A minibinder against a VapC9 PIN-like domain

The surface this binder covers is formed by two helices and an adjoining strand edge, where hydrophobic side chains lie among charged ones, chiefly lysines. It belongs to the VapC9 PIN-like domain-containing protein of a Candidatus Woesearchaeota archaeon. All structures and binding effects described here are computed, and none has been tested by experiment.

Target sequence: MKKIILDTNILLVPEKYKVDIFEEIKRICDFKYEIWILKQTIIELEKLKTEGKVADKRAASVGFSLIKSKDLKILSENEGYTDDIVVNLAKKGFIAVTQDKELKNRLKKIGAEYITLRQKKYLIIINKKVK

Starting binder, a helical protein of 94 residues: SELERLKRFARALREKLRRIERSGAASNEEVLQLLVAAFILIDELESRGYPSEAVREAKRTLFSDIRDDSEDPEEALKRAIAVVERVKEELERQ

Here is the predicted structure of the unmutated complex.
Amino acid sequence: MKKIILDTNILLVPEKYKVDIFEEIKRICDFKYEIWILKQTIIELEKLKTEGKVADKRAASVGFSLIKSKDLKILSENEGYTDDIVVNLAKKGFIAVTQDKELKNRLKKIGAEYITLRQKKYLIIINKKVK
Amino acid sequence: SELERLKRFARALREKLRRIERSGAASNEEVLQLLVAAFILIDELESRGYPSEAVREAKRTLFSDIRDDSEDPEEALKRAIAVVERVKEELERQ
């Protein structure tokens, strides 16, 4: 079973771009998986809900709803910066979902599989490993 | 209804606490999952027009335990139960 980890911005995608990222993950993943977020994502979503512009507040509210309705798992790992945590998890076999250019470059450098959004429309797996 | 959702959730929290008390072991991640679920449920109540001091206190308590690394997940769960019960009692009076 593979563990997929979403960055916070990916949870904003369904409201911002009207893309069902969970159906996209189901479409592109031919393996069994479970979906995780960091507890830092809860903190970031609450900050957006409290301090963000109207569109960000709405997207964050939808993000909270998705955490509940999709039964996302919460990882309590909190050592250091979020991107560093994600890279370390990728070294342990987690598959990150991110749009962040710098994070994607770091994941490529270590040879990790990751998932990213293309054209604000669909997800693809990068550096997919053959079974 | 919102009250029935809250009642079911409160029962789940108490059931988890009983399991922890019997085993003497608490999973940090299981408790974190429950705190986040509680936080989201209470946040939905506030958004749907049920603001109250009980709701505000519940959000603050739950968020603080999510944000800060609780030394004792069992105590965090007890705090969650207490604040969820206060919100439940508030809704029952309406």

The binder lays its second and third helices across this surface. Each step makes one or more changes to the incumbent, the best design so far.

The first step combines Q33I and L41Y in helix 2. Binder Q33 hydrogen-bonds to the backbone of target L72 and I74, while L41 only grazes target K68. Under these changes, predicted affinity moves sharply downward. I33 rests against target I74 without the hydrogen bonds, and Y41 remains peripheral. Leaving the strand edge without its polar partner is the likelier cost, though the changes are not separated.

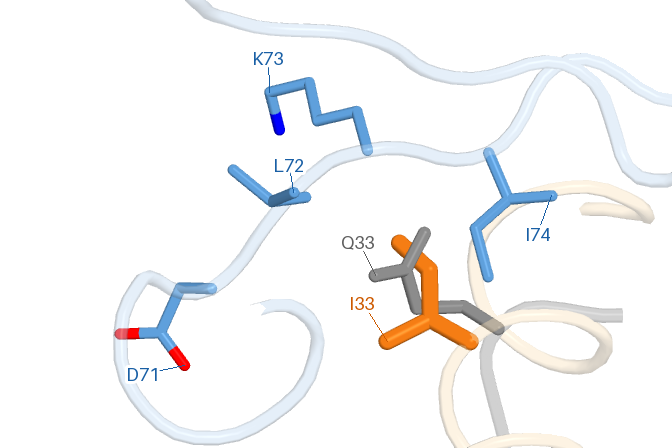
Binder Q33I beside target L72 and I74, with the old side chain gray, the new one orange and target residues blue. The close-ups each come from a single predicted structure, whose polar contacts are dashed; some don't hold up in repeat predictions, and the text doesn't count them.

The next step makes R5H, I40F and R67N. Binder R5, in helix 1, lies near the like charge of target K68; I40 fits against target F64, I67 and K68; and R67, in helix 3, leans on target I43. With this trio, modeled binding suffers badly. H5 leaves the interface, F40 and N67 keep the old partners, and binder I66 loses target I42. The larger ring may disturb nearby packing, but its share is unknown.

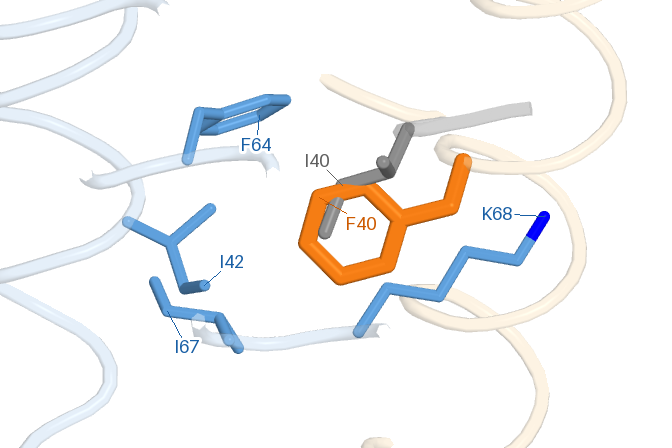
Binder I40F among target I42, F64, I67 and K68.

L41F, E44R and I66N follow. Binder L41 skims target K68, E44 forms a salt bridge with that lysine, and I66 touches target I42 while its backbone hydrogen-bonds to target K39. This variant's predicted affinity sinks far below the incumbent's. None of the new residues holds a steady contact, and the binder shifts on the target. Reversing a paired charge and removing a hydrophobic support could each contribute.

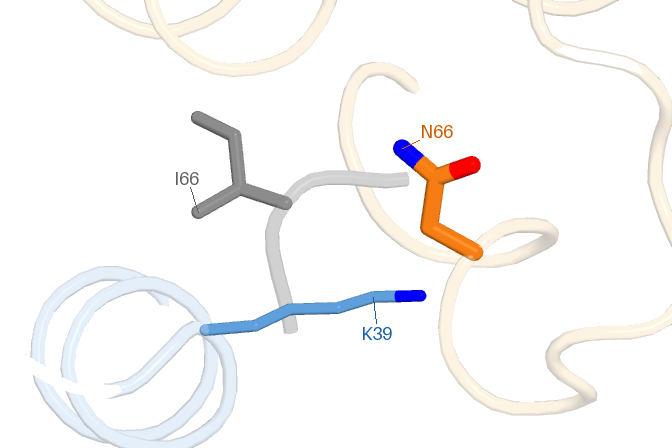
Binder I66N near target K39, with the old binder laid onto the new pose.

The binder is next changed by E29M and L41K. E29, early in helix 2, rests on target S76, and L41 lies at the fringe of target K68. What follows for computed binding is no clear net effect, and the incumbent stays. M29 meets target W36 instead, and K41 finds no lasting partner. Both positions seem to tolerate these substitutions without profiting from them.

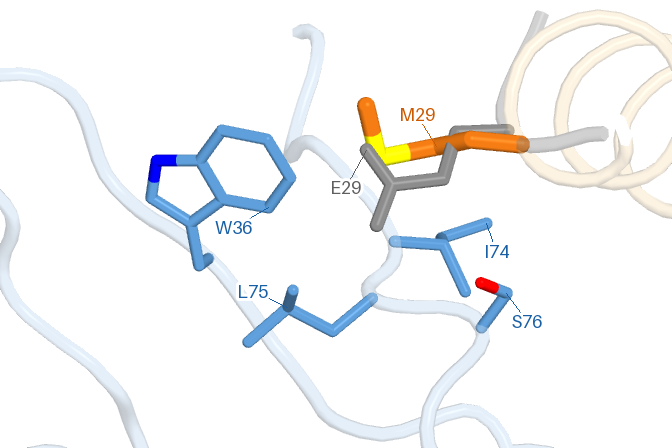
Binder E29M near target W36, I74, L75 and S76.

Q33R is tried alone, replacing the glutamine that bonds to the backbone of target L72 and I74. Binding drops, per model. R33 forms a salt bridge with target D71 but comes close to the positive charge of target K73. The new ion pair apparently falls short of repaying the lost backbone bonds.

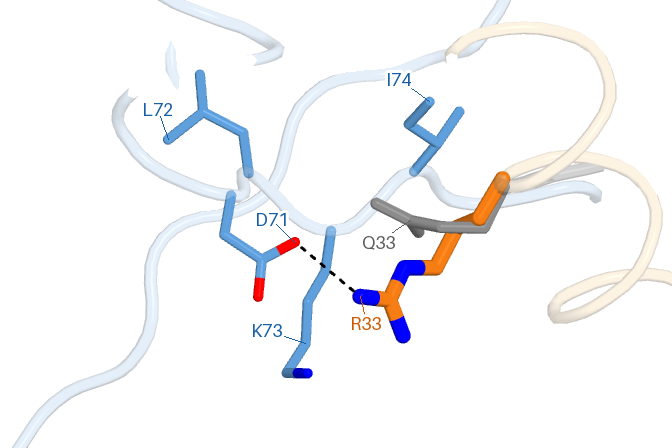
Binder Q33R beside target D71, L72, K73 and I74.

E29D, L32F and I40F all lie in helix 2. Binder E29 touches target S76, L32 sits among target K39, I74 and S76, and I40 covers target F64, I67 and K68. Under these changes, expected affinity moves downward. D29 hydrogen-bonds to target S76, F32 keeps the same neighbors, and F40 trades target K68 for I42. Binder I66 loses target I42, as in the earlier variant carrying F40, which suggests crowding by that ring without proving it.

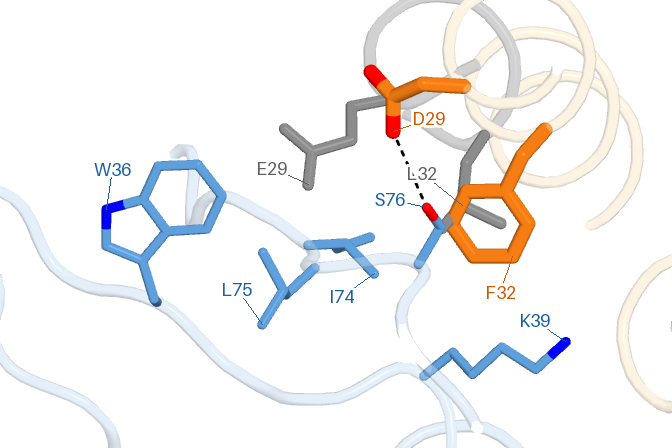
Binder L32F and E29D near target K39, I74 and S76.

R5E and K78R come next. Binder R5 is close to target K68, while K78, in helix 4, has no regular contact with the target. For this pair, predicted binding improves, and the variant becomes the incumbent. E5 forms a salt bridge with target K68, and R78 stays off the interface. Turning repulsion into attraction is a plausible explanation, although neither change is tested alone.

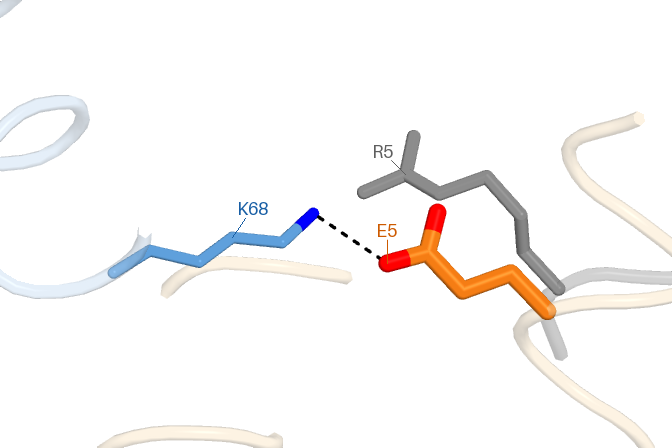
Binder R5E beside target K68.

On that background come E44Q, I66Y and R67Q. Binder E44 pairs with target K68, I66 meets target K39 and I42, and R67 lies against target I43. The variant's modeled affinity falls far below the incumbent's. Its placement is too uncertain for new contacts to be read, so they cannot explain the loss.

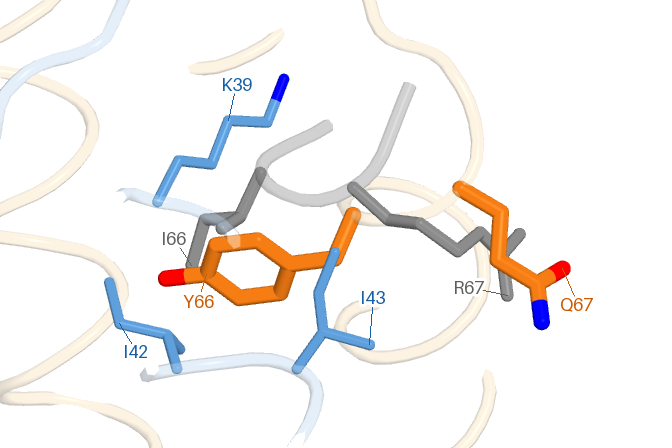
Binder I66Y and R67Q with target K39, I42 and I43.

The binder is then changed by Q33M alone. The glutamine bonds to the backbone of target L72 and I74 and lies against K73 and I74. What follows for predicted binding is severe impairment. M33 preserves the packing but cannot donate a hydrogen bond, and binder I66 slips from target I42 toward K39. Together with the isoleucine and arginine variants, this suggests that the strand edge rewards the amide's hydrogen bonding more than mere filling of space.

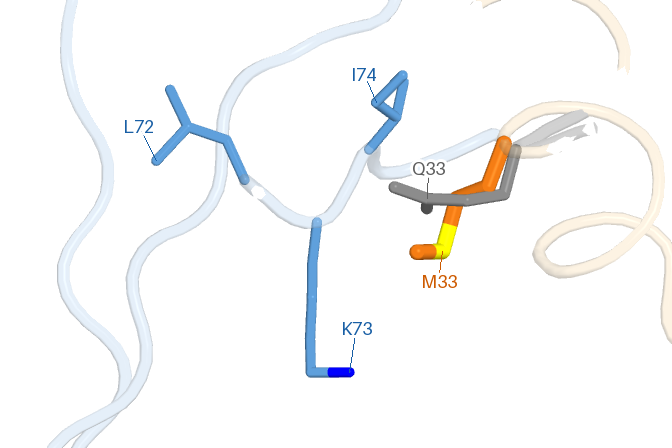
Binder Q33M against target L72, K73 and I74.

E29Y, F39Q and K59H are tried together. Binder E29 brushes target W36 and the stretch from I74 to S76, F39 presses on target E46 and F64, and K59, in helix 3, just reaches target E46. Binding drops steeply, per model. No reliable bound arrangement emerges. Loss of the aromatic ring in the middle of helix 2 is one candidate cause, but this step cannot single it out.

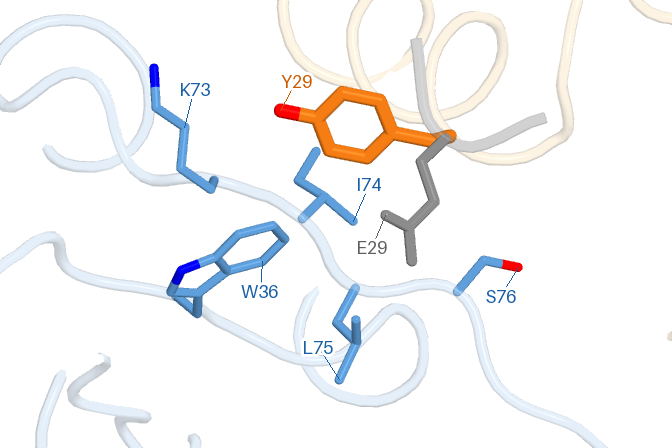
Binder E29Y near target W36, I74 and S76.

Another step brings D43V, E44F and K59Y. Binder D43 pairs with target K49 but sits near the like charge of target E46; E44 pairs with target K68; and K59 grazes target E46. Under these changes, predicted affinity moves upward, and all three enter the incumbent. V43 packs against target K49 and F64, F44 covers target S65, and Y59 lies along target E46 and K49, hydrogen-bonding to the glutamate. Binder F9 gains target K68 as E5 loses its bridge there, binder F39 reaches target I42, and the binder's own E46 pairs with target K49. The group probably gains by relieving repulsion and extending the nonpolar patch, since even lysine and glutamate offer hydrocarbon stems to pack against.

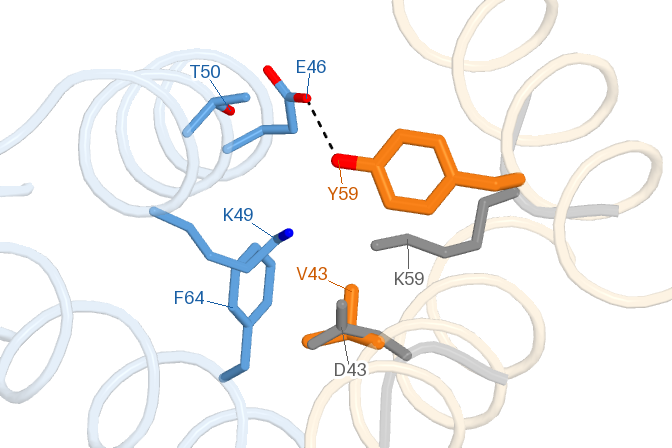
Binder D43V and K59Y with target E46, K49, T50 and F64.

F39N and F44Y then alter two rings in helix 2. Binder F39 contacts target I42, E46 and F64, and F44 contacts target S65. With both changes, computed binding suffers heavily. The binder cannot be placed with confidence, so no contacts are available to divide the blame.

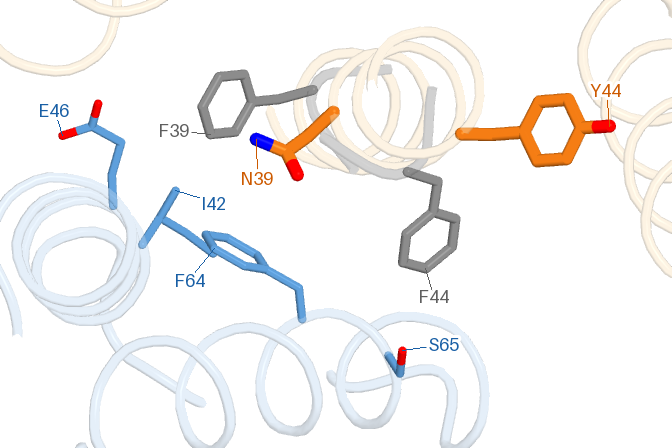
Binder F39N and F44Y near target I42, E46, F64 and S65, with the variant laid onto the earlier design's pose.

F39N is next made alone, removing the ring from target I42, E46 and F64. This variant's expected affinity sinks far below the incumbent's. N39 hydrogen-bonds to target E46 and touches K49 and F64, while contacts rearrange along the helix: binder V36 loses target I74, and I40 loses target I67. This change is thus sufficient for a large predicted loss, probably because a small polar group cannot seat the helix as the ring does.

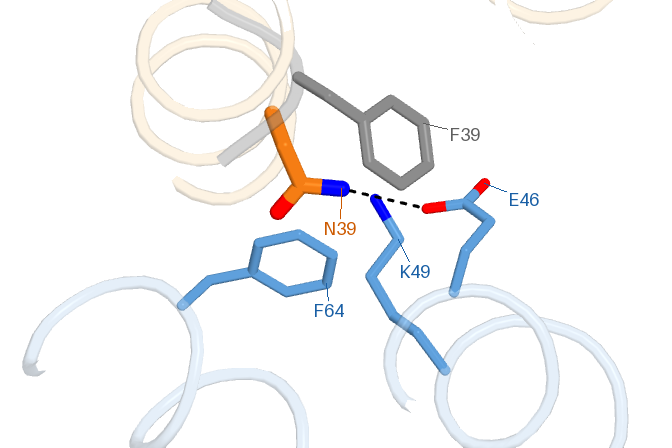
Binder F39N with target E46, K49 and F64, the old binder laid onto the new pose.

The binder is changed by V43M, where valine nestles against target K49 and F64. What follows for modeled binding is impairment. M43 keeps both partners, but binder Y59 loses contact with target K49. The longer, more flexible side chain may fit this space less well, though the contacts alone do not settle it.

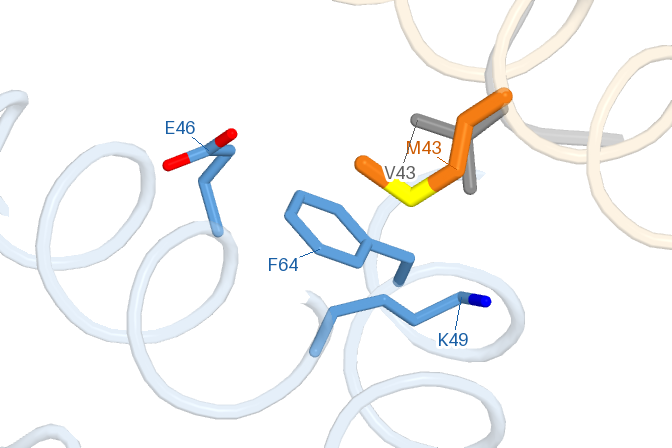
Binder V43M beside target E46, K49 and F64.

Q33M and F39I are tried as a pair. Binder Q33 lies on target K73 and I74 and bonds to the I74 backbone, while F39 meets target I42, E46 and F64. Binding drops greatly, per model. The complex has no dependable geometry. Because Q33M was already costly in an earlier incumbent, this says little about isoleucine at position 39.

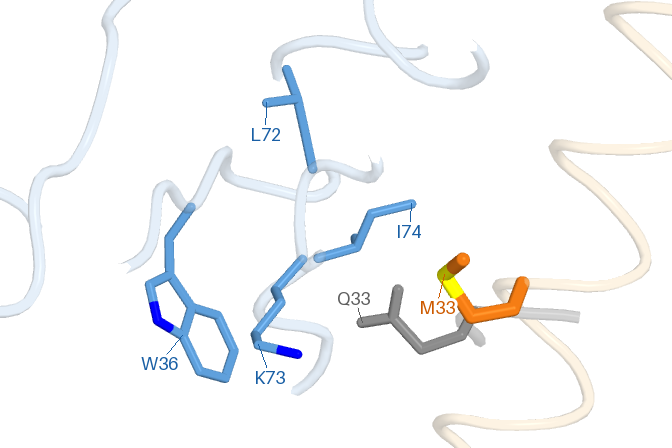
Binder Q33M near target W36, L72, K73 and I74.

S47D replaces a serine at the end of helix 2 that has no steady target partner. Under this change, predicted affinity moves upward, and the variant becomes the incumbent. D47 forms a salt bridge with target K49 and a hydrogen bond with target S61, while binder E46 and Y59 give up their contacts with K49. The new carboxylate seems better placed, serving the lysine and the serine at once.

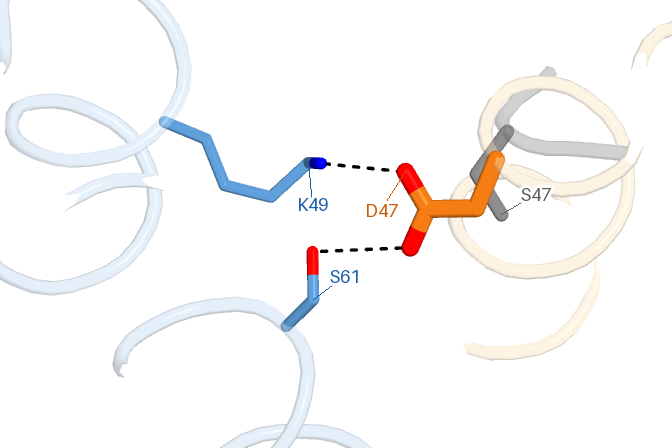
Binder S47D with target K49 and S61.

The best design overall carries R5E, D43V, E44F, S47D, K59Y and K78R. It is predicted to bind far better than the start, with a confidently modeled interface.

Final binder: SELEELKRFARALREKLRRIERSGAASNEEVLQLLVAAFILIVFLEDRGYPSEAVREAYRTLFSDIRDDSEDPEEALRRAIAVVERVKEELERQ

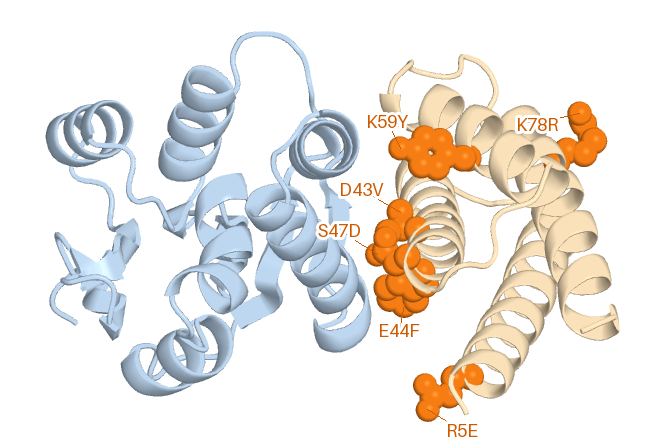
The whole final complex, target pale blue and binder pale orange, with side chains that differ from the start as orange spheres.

The predictions favor a binder whose second helix presents a nonpolar ridge of L32, V36, F39, I40 and V43 to target I42, F64, I67 and I74. Single changes give the firmest guidance on the binder's side: glutamine at 33 to bond with the strand backbone, phenylalanine over asparagine at 39, compact valine over methionine at 43, and aspartate at 47 facing target K49 and S61. Binder F44, Y59 and E5 are supported only as members of groups, and the salt bridge of E5 does not persist. Helix 3 and its following loop complete the interface, with binder F63 and R67 on target I43, and I66 and D69 at target K39.

The predictions argue against trading the amide at binder position 33 for a hydrophobic or basic group, or the ring at 39 for a small polar one. Less certainly, since the evidence comes from combined changes, they also discourage enlarging binder I40, replacing I66, and placing positive charge opposite target K68.